Side-chain substitutions in a minibinder against a Synechococcus protein

A tyrosine, offering its hydroxyl amid hydrophobic side chains, marked the binding site on the target, a pyridoxamine 5'-phosphate oxidase family protein from an unclassified Synechococcus. Every structure and every verdict on binding here was computed rather than measured.

Target sequence: MSAQEKLKALLEGQPVASLAVLDHGSPAVSLVPFVVQWDPLRFAIVISDLSSHTQALRADPRASLLIHEPPTPGDPRSNHALPRVMVSGKAQFLSRKEAQAQGFEALYRAKYEIAEMILGLADFHFCQITPTGGSFIQGFGQAFRLSGPNLDQLEHLGRS

Starting binder, 79 residues: SEEERRRERDRKIIERIEKLFDYFLYRNKNKKKVSDFDIETIIIYVEDLLEGADPSSESIWSFVRKKESKVREIARRRR

This is the structural model for those sequences.
Amino acid sequence: MSAQEKLKALLEGQPVASLAVLDHGSPAVSLVPFVVQWDPLRFAIVISDLSSHTQALRADPRASLLIHEPPTPGDPRSNHALPRVMVSGKAQFLSRKEAQAQGFEALYRAKYEIAEMILGLADFHFCQITPTGGSFIQGFGQAFRLSGPNLDQLEHLGRS
Amino acid sequence: SEEERRRERDRKIIERIEKLFDYFLYRNKNKKKVSDFDIETIIIYVEDLLEGADPSSESIWSFVRKKESKVREIARRRR
């Protein structure tokens, strides 16, 4: 499987991302369900007004996402070589009409069985995160800078 | 007052967490299998909501621990 295929599989297959936001200027991290859209690559998360990260993103739209494979049970080497993507980006809250028109609602419903219940709650909102940069680590210290509209142009960081 | 607003926010958080757990439990009574993916998604949303709650409220945390335990027990039985 190529590095590009592994990147796509990771971004489409993982159930959760780690989200970093700025809460009154201080870093804050949480876990969020997410979906991806391509051409260009965009993320959407669905988050509640009752959650801290939602208020933080409304005040400061800077965000980062970490998406990684879980460690392999019974394989101690996997603890230090997790395939993972780190993405920097900017948040933009979408109306339900906008999220539907962009295809995010359909993707969210396809990925998460609870989507019917969540989208019936008025305090949950789609928040798009548009990448501004990223990196991909495949394990064994292999690291790539990501570029292009789908972040699928890989440049090995160990080779200037 | 700020205390009253904070108590009202905590009440809304508890209410929302209860809806998430109760909806999951209702759906799983009618299913032949339950995925770890579905369970973890609900737990993640619950934990995200708890970030906004008063961390010193023992009643909130006791309530959440009880509900989470029941959800995970159901998942174990259906595997």

The binder met the target with two helices. Helix 1 ran past target L50, M117 and L121, while helix 2 crossed target P33, Y112 and I114 and reached that tyrosine, Y108. Each step altered the best binder so far, called the parent sequence. Below, target residues are labelled as such, and all others belong to the binder.

Step 1. I13N, L20F and I44T were made together. In helix 1, I13 had grazed target L50 and L20 had rested on target M117; in helix 2, I44 had covered target V16, L31 and P33. The substitutions were predicted to destabilize the complex greatly and were discarded. No reliable bound structure emerged, so the loss could not be traced to any one of them.

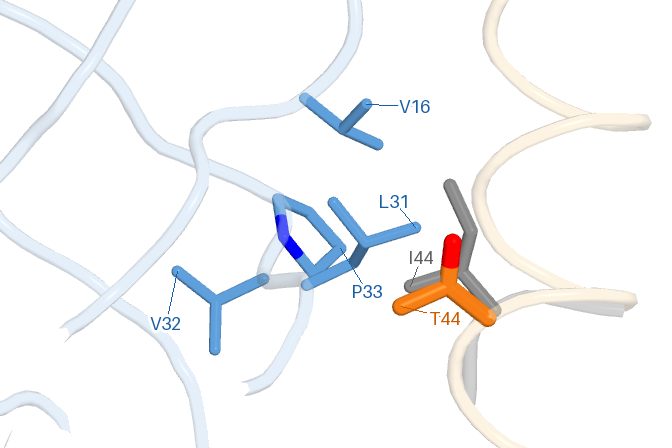
I44T beside target V16, L31, V32 and P33, with the old side chain gray, the new one orange and target residues blue. In every panel, a dashed line is a polar contact in that particular model; the description keeps to bonds found in a majority of the models.

Step 2. G52N added a side chain where helix 2 had brushed target L50 and S52. Binding was expected to be weaker than that of the parent sequence, which was kept. The asparagine met target S51 and hydrogen-bonded to the backbone of target S52, but D48 changed its bond to target S51 and left target H53. That rearrangement may have outweighed the gains.

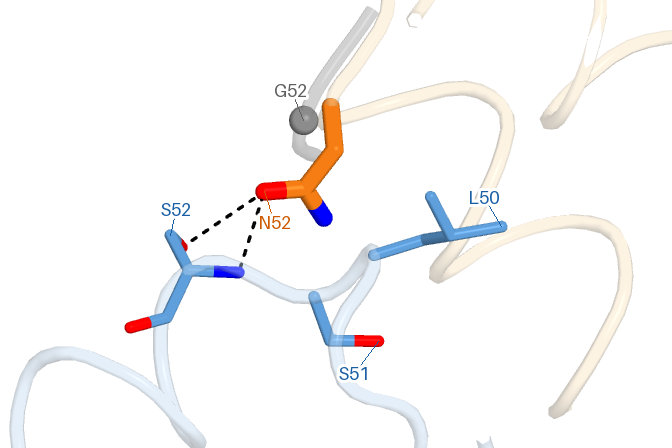
G52N with target L50, S51 and S52.

Step 3. Y23F, Y26D and T41A involved both helices. Y23 had touched target M117, Y26 had no steady partner, and T41 had touched target Y112 and I114. The variant was modelled as about an equally effective binder and was not adopted. F23 spread over target E113, I114, E116 and M117, and A41 added target P33, while I42 lost target I114. Gains and losses perhaps cancelled.

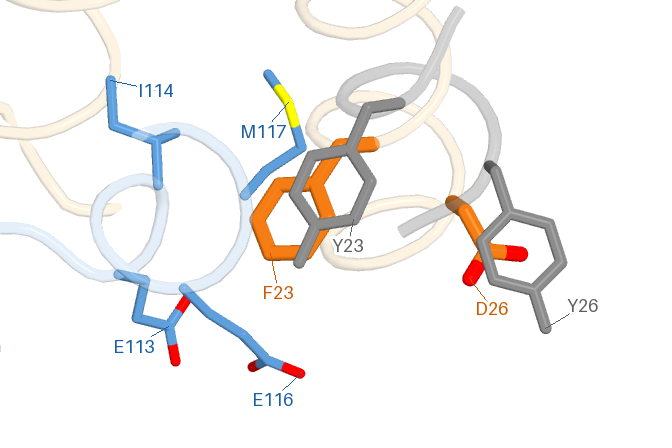
Y23F and Y26D with target E113, I114, E116 and M117.

Step 4. Y45H replaced a helix 2 tyrosine that had nestled against target P33, I118 and F124 and hydrogen-bonded to target Y108 and the backbone of target V46. The interface was predicted to bind worse, so tyrosine stayed. Histidine kept the bond to target Y108 and met target Y112 and I114, but lost target V46 and F124, probably because it was too short to reach them.

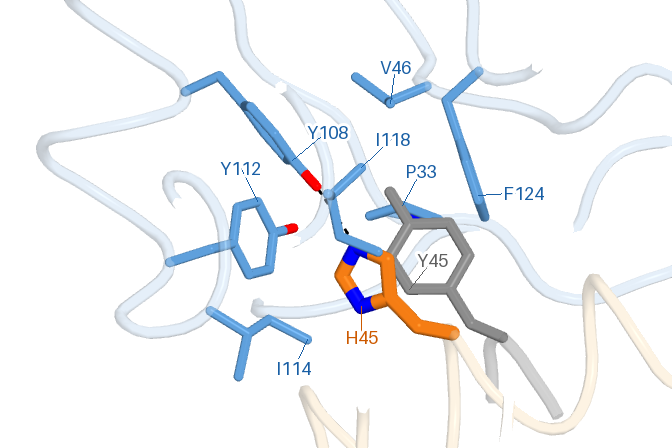
Y45H among target P33, V46, Y108, Y112, I114, I118 and F124.

Step 5. K12I, K19E and L20N all fell in helix 1. K12 had lain against target L50, K19 had skimmed target M117 and L121, and L20 had contacted target M117. The set left the binder far weaker in the prediction and was dropped. No dependable complex was modelled. A polar asparagine may have suited the methionine poorly, although its effect was not isolated.

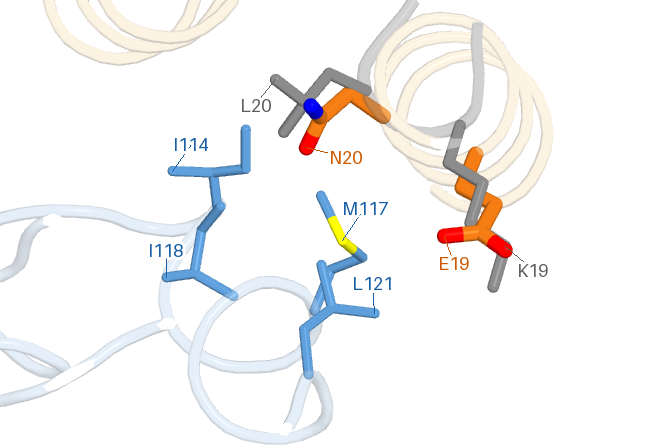
L20N and K19E with target I114, M117, I118 and L121.

Step 6. I13L, R27Y and T41F altered, respectively, a light contact with target L50, a salt bridge to target E113, and packing against target Y112 and I114. The computed strength of binding persisted at about the same level, and the parent sequence stood. Y27 lay against target E113 and I114, while F41 additionally reached target P33, Y108, A115 and I118. The extra packing may only have offset the lost salt bridge.

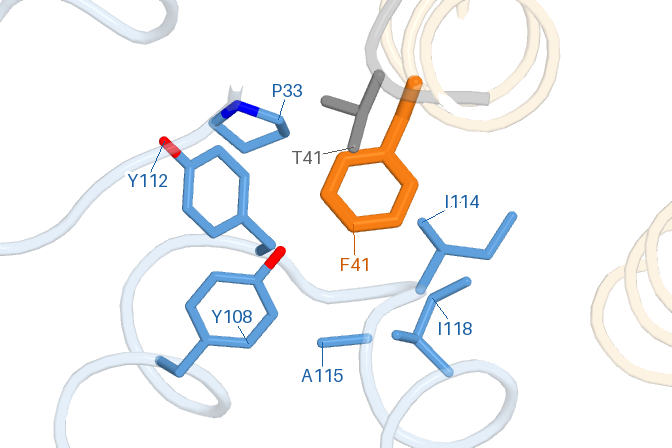
T41F among target P33, Y108, Y112, I114, A115 and I118.

Step 7. K12R and K19A, near target L50 and M117 respectively, accompanied F37I in helix 2, where the ring had covered target P15, K111 and Y112. They left the predicted stability of the complex about unchanged and were not retained. R12 still met target L50, but I37 found no steady partner, suggesting that the ring had contributed little net benefit.

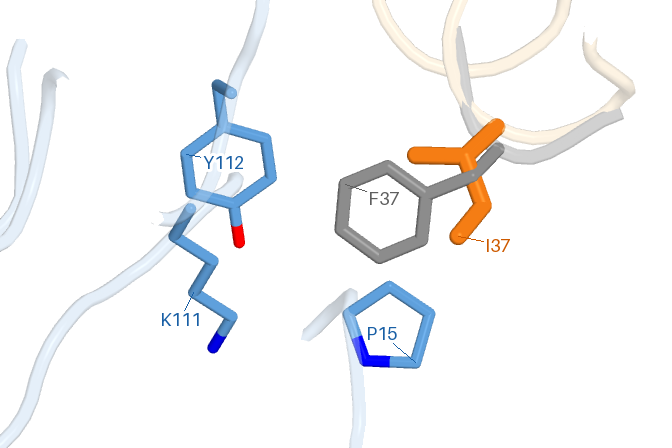
F37I with target P15, K111 and Y112.

Step 8. F37T, D38T and T41A were clustered in helix 2. F37 had touched target P15, K111 and Y112, D38 had sat against the likewise negative target E113, and T41 had met target Y112 and I114. Binding was expected to be stronger, and the variant became the parent sequence. T37 kept the ring's partners, and A41 touched target P33 and Y112. T38 hydrogen-bonded to both the side chain and backbone of target E113, which also gained bonds from loop residue S35 while losing its salt bridge to R27. Exchanging charge repulsion for hydrogen bonds was a plausible cause, but D38T was never tested alone.

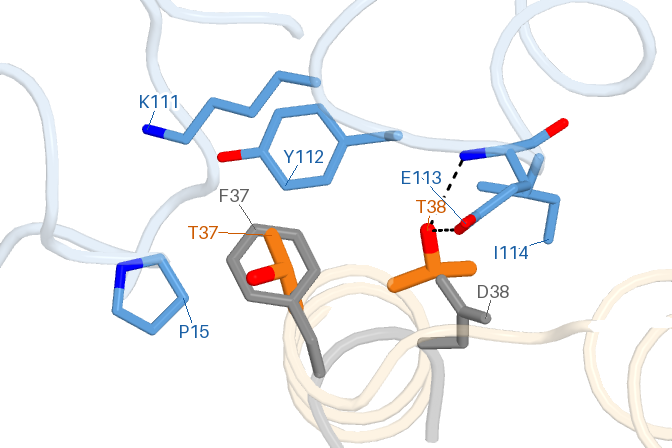
F37T and D38T with target P15, K111, Y112, E113 and I114.

Step 9. D48P replaced a helix 2 aspartate that had hydrogen-bonded to target S51. As a variant of the parent sequence, it was predicted to be a much weaker binder and was rejected. Proline touched target H53, but the bond to target S51 vanished, as did those between S35 and target E113. Lacking an amide hydrogen, proline probably disturbed the helix, which would explain the distant losses.

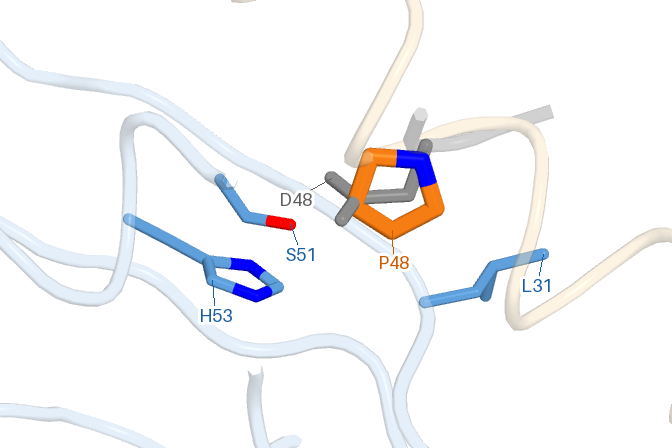
D48P near target L31, S51 and H53.

Step 10. R16M replaced a helix 1 arginine that had leaned on target L121 and formed a salt bridge with target D123. The modelled interface bound much as before, and arginine stayed. Methionine lay against target L121 and F124, while Y23 and R27 gained polar contacts with target E116. These may have compensated for the missing charge pair.

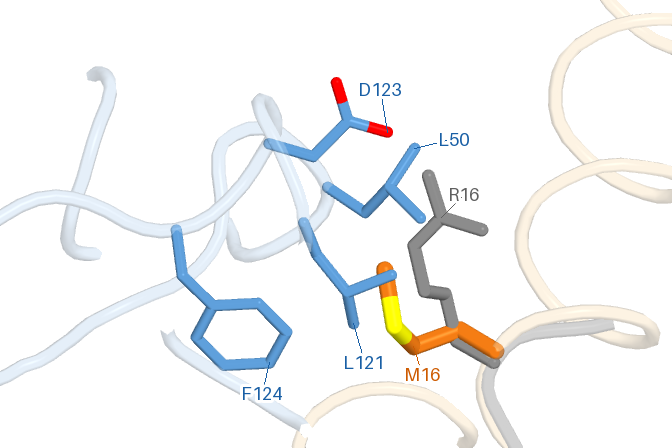
R16M with target L50, L121, D123 and F124.

Step 11. K12M, L20W and I44W were combined. K12 had grazed target L50, L20 had met target M117, and I44 had covered target V16 and L31. The substitutions were computed to leave the binder far weaker and were abandoned. No trustworthy bound arrangement was found. Either tryptophan could have crowded the interface, but there were no contacts to confirm this.

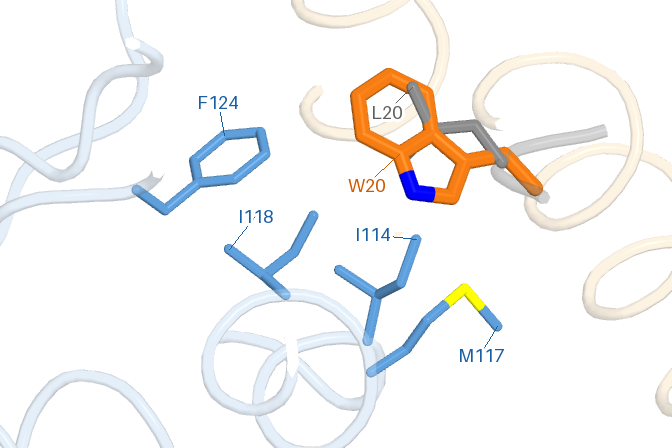
L20W with target I114, M117, I118 and F124.

Step 12. Y23L, E40L and I44M spanned both helices. Y23 had hydrogen-bonded to the target backbone at E113 and I114, E40 had touched target P15, and I44 had touched target V16 and L31. The predicted strength of binding shrank, and none was kept. M44 added target V32 and P33, but L40 only brushed target V16, and L23 rested on target M117, which K19 and L20 no longer met. Losing the tyrosine's bonds may have contributed.

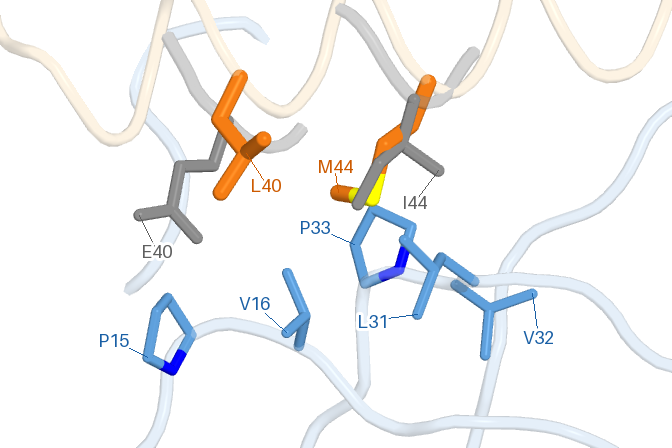
I44M and E40L with target P15, V16, L31, V32 and P33.

Step 13. Y45D replaced the ring that had lain among target P33, V46, I118 and F124, with hydrogen bonds to target V46 and Y108. It was predicted to destabilize the complex severely and was discarded. Aspartate made only glancing contact with target P33 and I118. It presumably left the space unfilled while bringing a charge into hydrophobic surroundings.

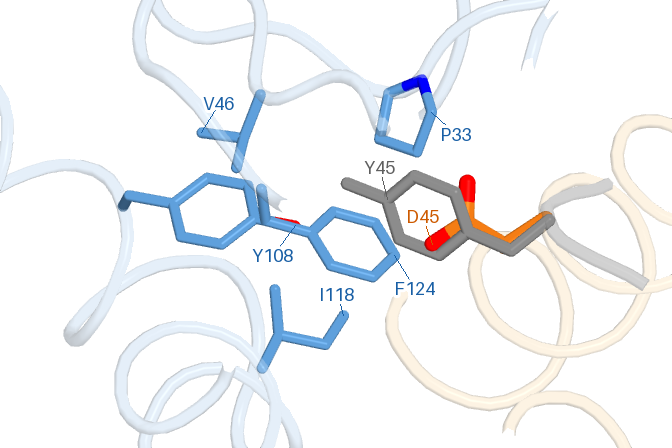
Y45D among target P33, V46, Y108, I118 and F124.

Step 14. L20A shortened the helix 1 leucine resting on target M117. Binding was expected to be far weaker than that of the parent sequence, which remained. The binder could not be placed with confidence. This single substitution showed that the leucine mattered more than its modest contact suggested, perhaps because it also supported the binder's own helical packing.

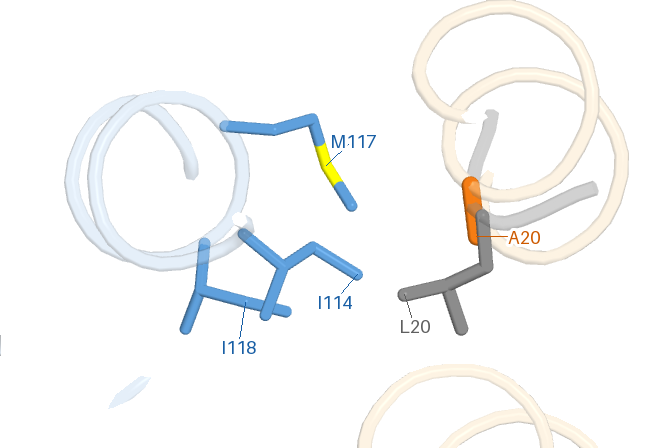
L20A beside target I114, M117 and I118.

Step 15. T37A trimmed the helix 2 threonine lying against target P15, K111 and Y112. The variant was computed to be a roughly equally effective binder and was not carried forward. Alanine retained only target Y112. As in step 7, the contacts at this position seemed largely dispensable.

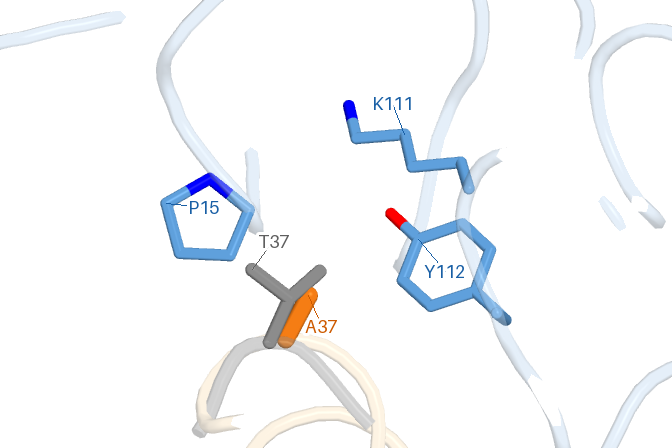
T37A with target P15, K111 and Y112.

Step 16. K19A replaced a helix 1 lysine that had leaned on target M117. The interface was predicted to bind about as before, and lysine stayed. Alanine still touched the methionine, so neither the charge nor the length of lysine appeared necessary.

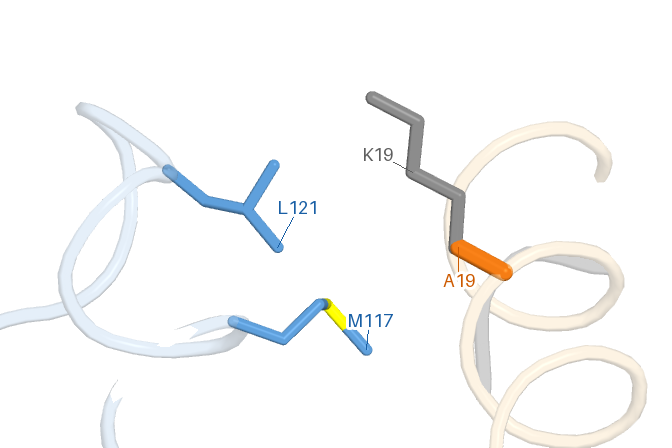
K19A near target M117 and L121.

Step 17. I44T, this time alone, changed the helix 2 residue covering target V16 and L31. It left the binder stronger in the prediction and entered the parent sequence. Threonine touched the same residues, so the contacts did not explain the gain; a smaller branched side chain may have fitted more easily. The loss in step 1 now seemed likelier to stem from I13N or L20F, although the parent sequence had differed.

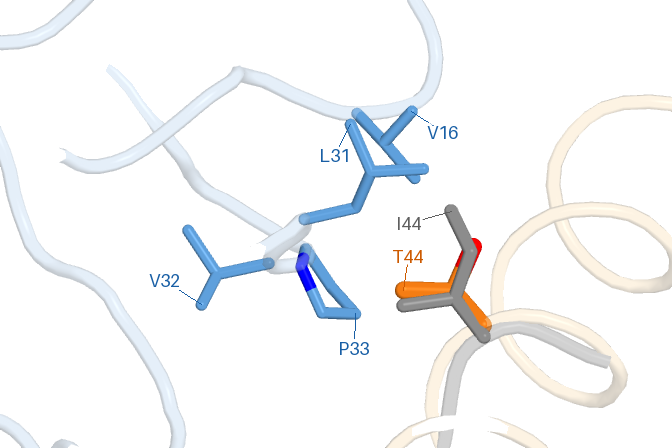
I44T with target V16, L31, V32 and P33.

Step 18. K19W, T37R and Y45V were made together. K19 had met target M117, T37 had met target P15, K111 and Y112, and Y45 had engaged target P33, V46, Y108, I118 and F124. The computed strength of binding shrank sharply, and the set was dropped. No credible complex emerged. Steps 4 and 13 made loss of the tyrosine the leading suspect, without excluding the other substitutions.

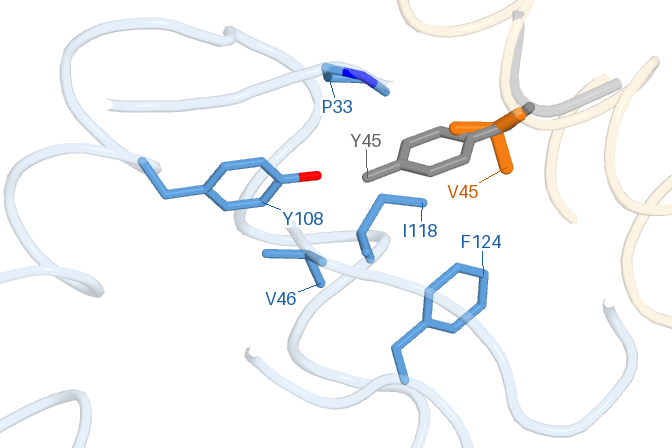
Y45V among target P33, V46, Y108, I118 and F124.

Step 19. A41M lengthened the helix 2 residue touching target P33 and Y112. It was predicted to destabilize the complex, so alanine stayed. Methionine additionally reached target Y108 and I114, while Y23 lost target M117. Size alone was an incomplete explanation, since phenylalanine had been tolerated amid other changes in step 6. The cost of ordering a flexible side chain may have mattered.

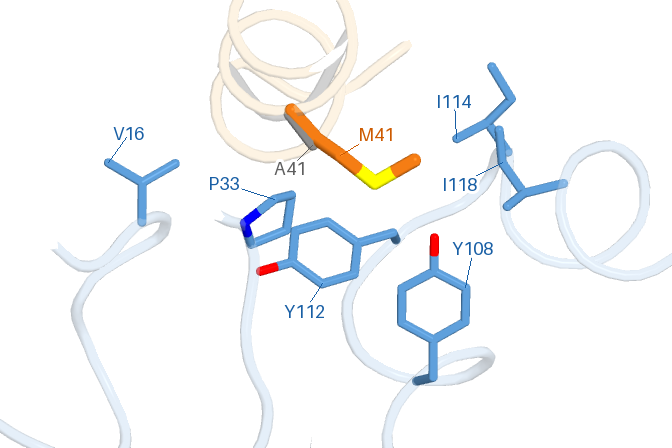
A41M with target V16, P33, Y108, Y112, I114 and I118.

The best design came from step 17 and carried F37T, D38T, T41A and I44T. It was predicted to bind better than the starting binder, with a confidently modelled interface.

Final sequence: SEEERRRERDRKIIERIEKLFDYFLYRNKNKKKVSDTTIEAIITYVEDLLEGADPSSESIWSFVRKKESKVREIARRRR

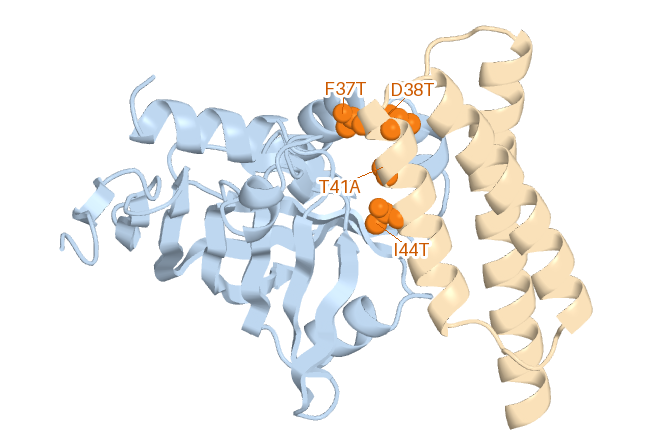
The whole final complex, with the target pale blue, the binder pale orange and side chains that differ from the start as orange spheres.

The predictions favored a binder anchored by Y45 and L20. Position 45 called for tyrosine, which could fill the space among target P33, V46, I118 and F124 while hydrogen-bonding to target Y108 and the backbone of target V46. Position 20 called for leucine against target M117, and every variant that replaced it fared far worse.

Around target Y112 and E113, the predictions favored small, uncharged residues as a group: T37, A41 and a T38 that donated hydrogen bonds where an acid had faced an acid. They preferred threonine to isoleucine at position 44, over target V16 and L31. Positions 16, 19 and 37 were more forgiving, each accepting a quite different side chain alone. The predictions argued against proline at 48, asparagine at 52, methionine at 41, and shorter or charged residues at 45. Enlarging a side chain to touch more of this target never improved predicted binding in these variants.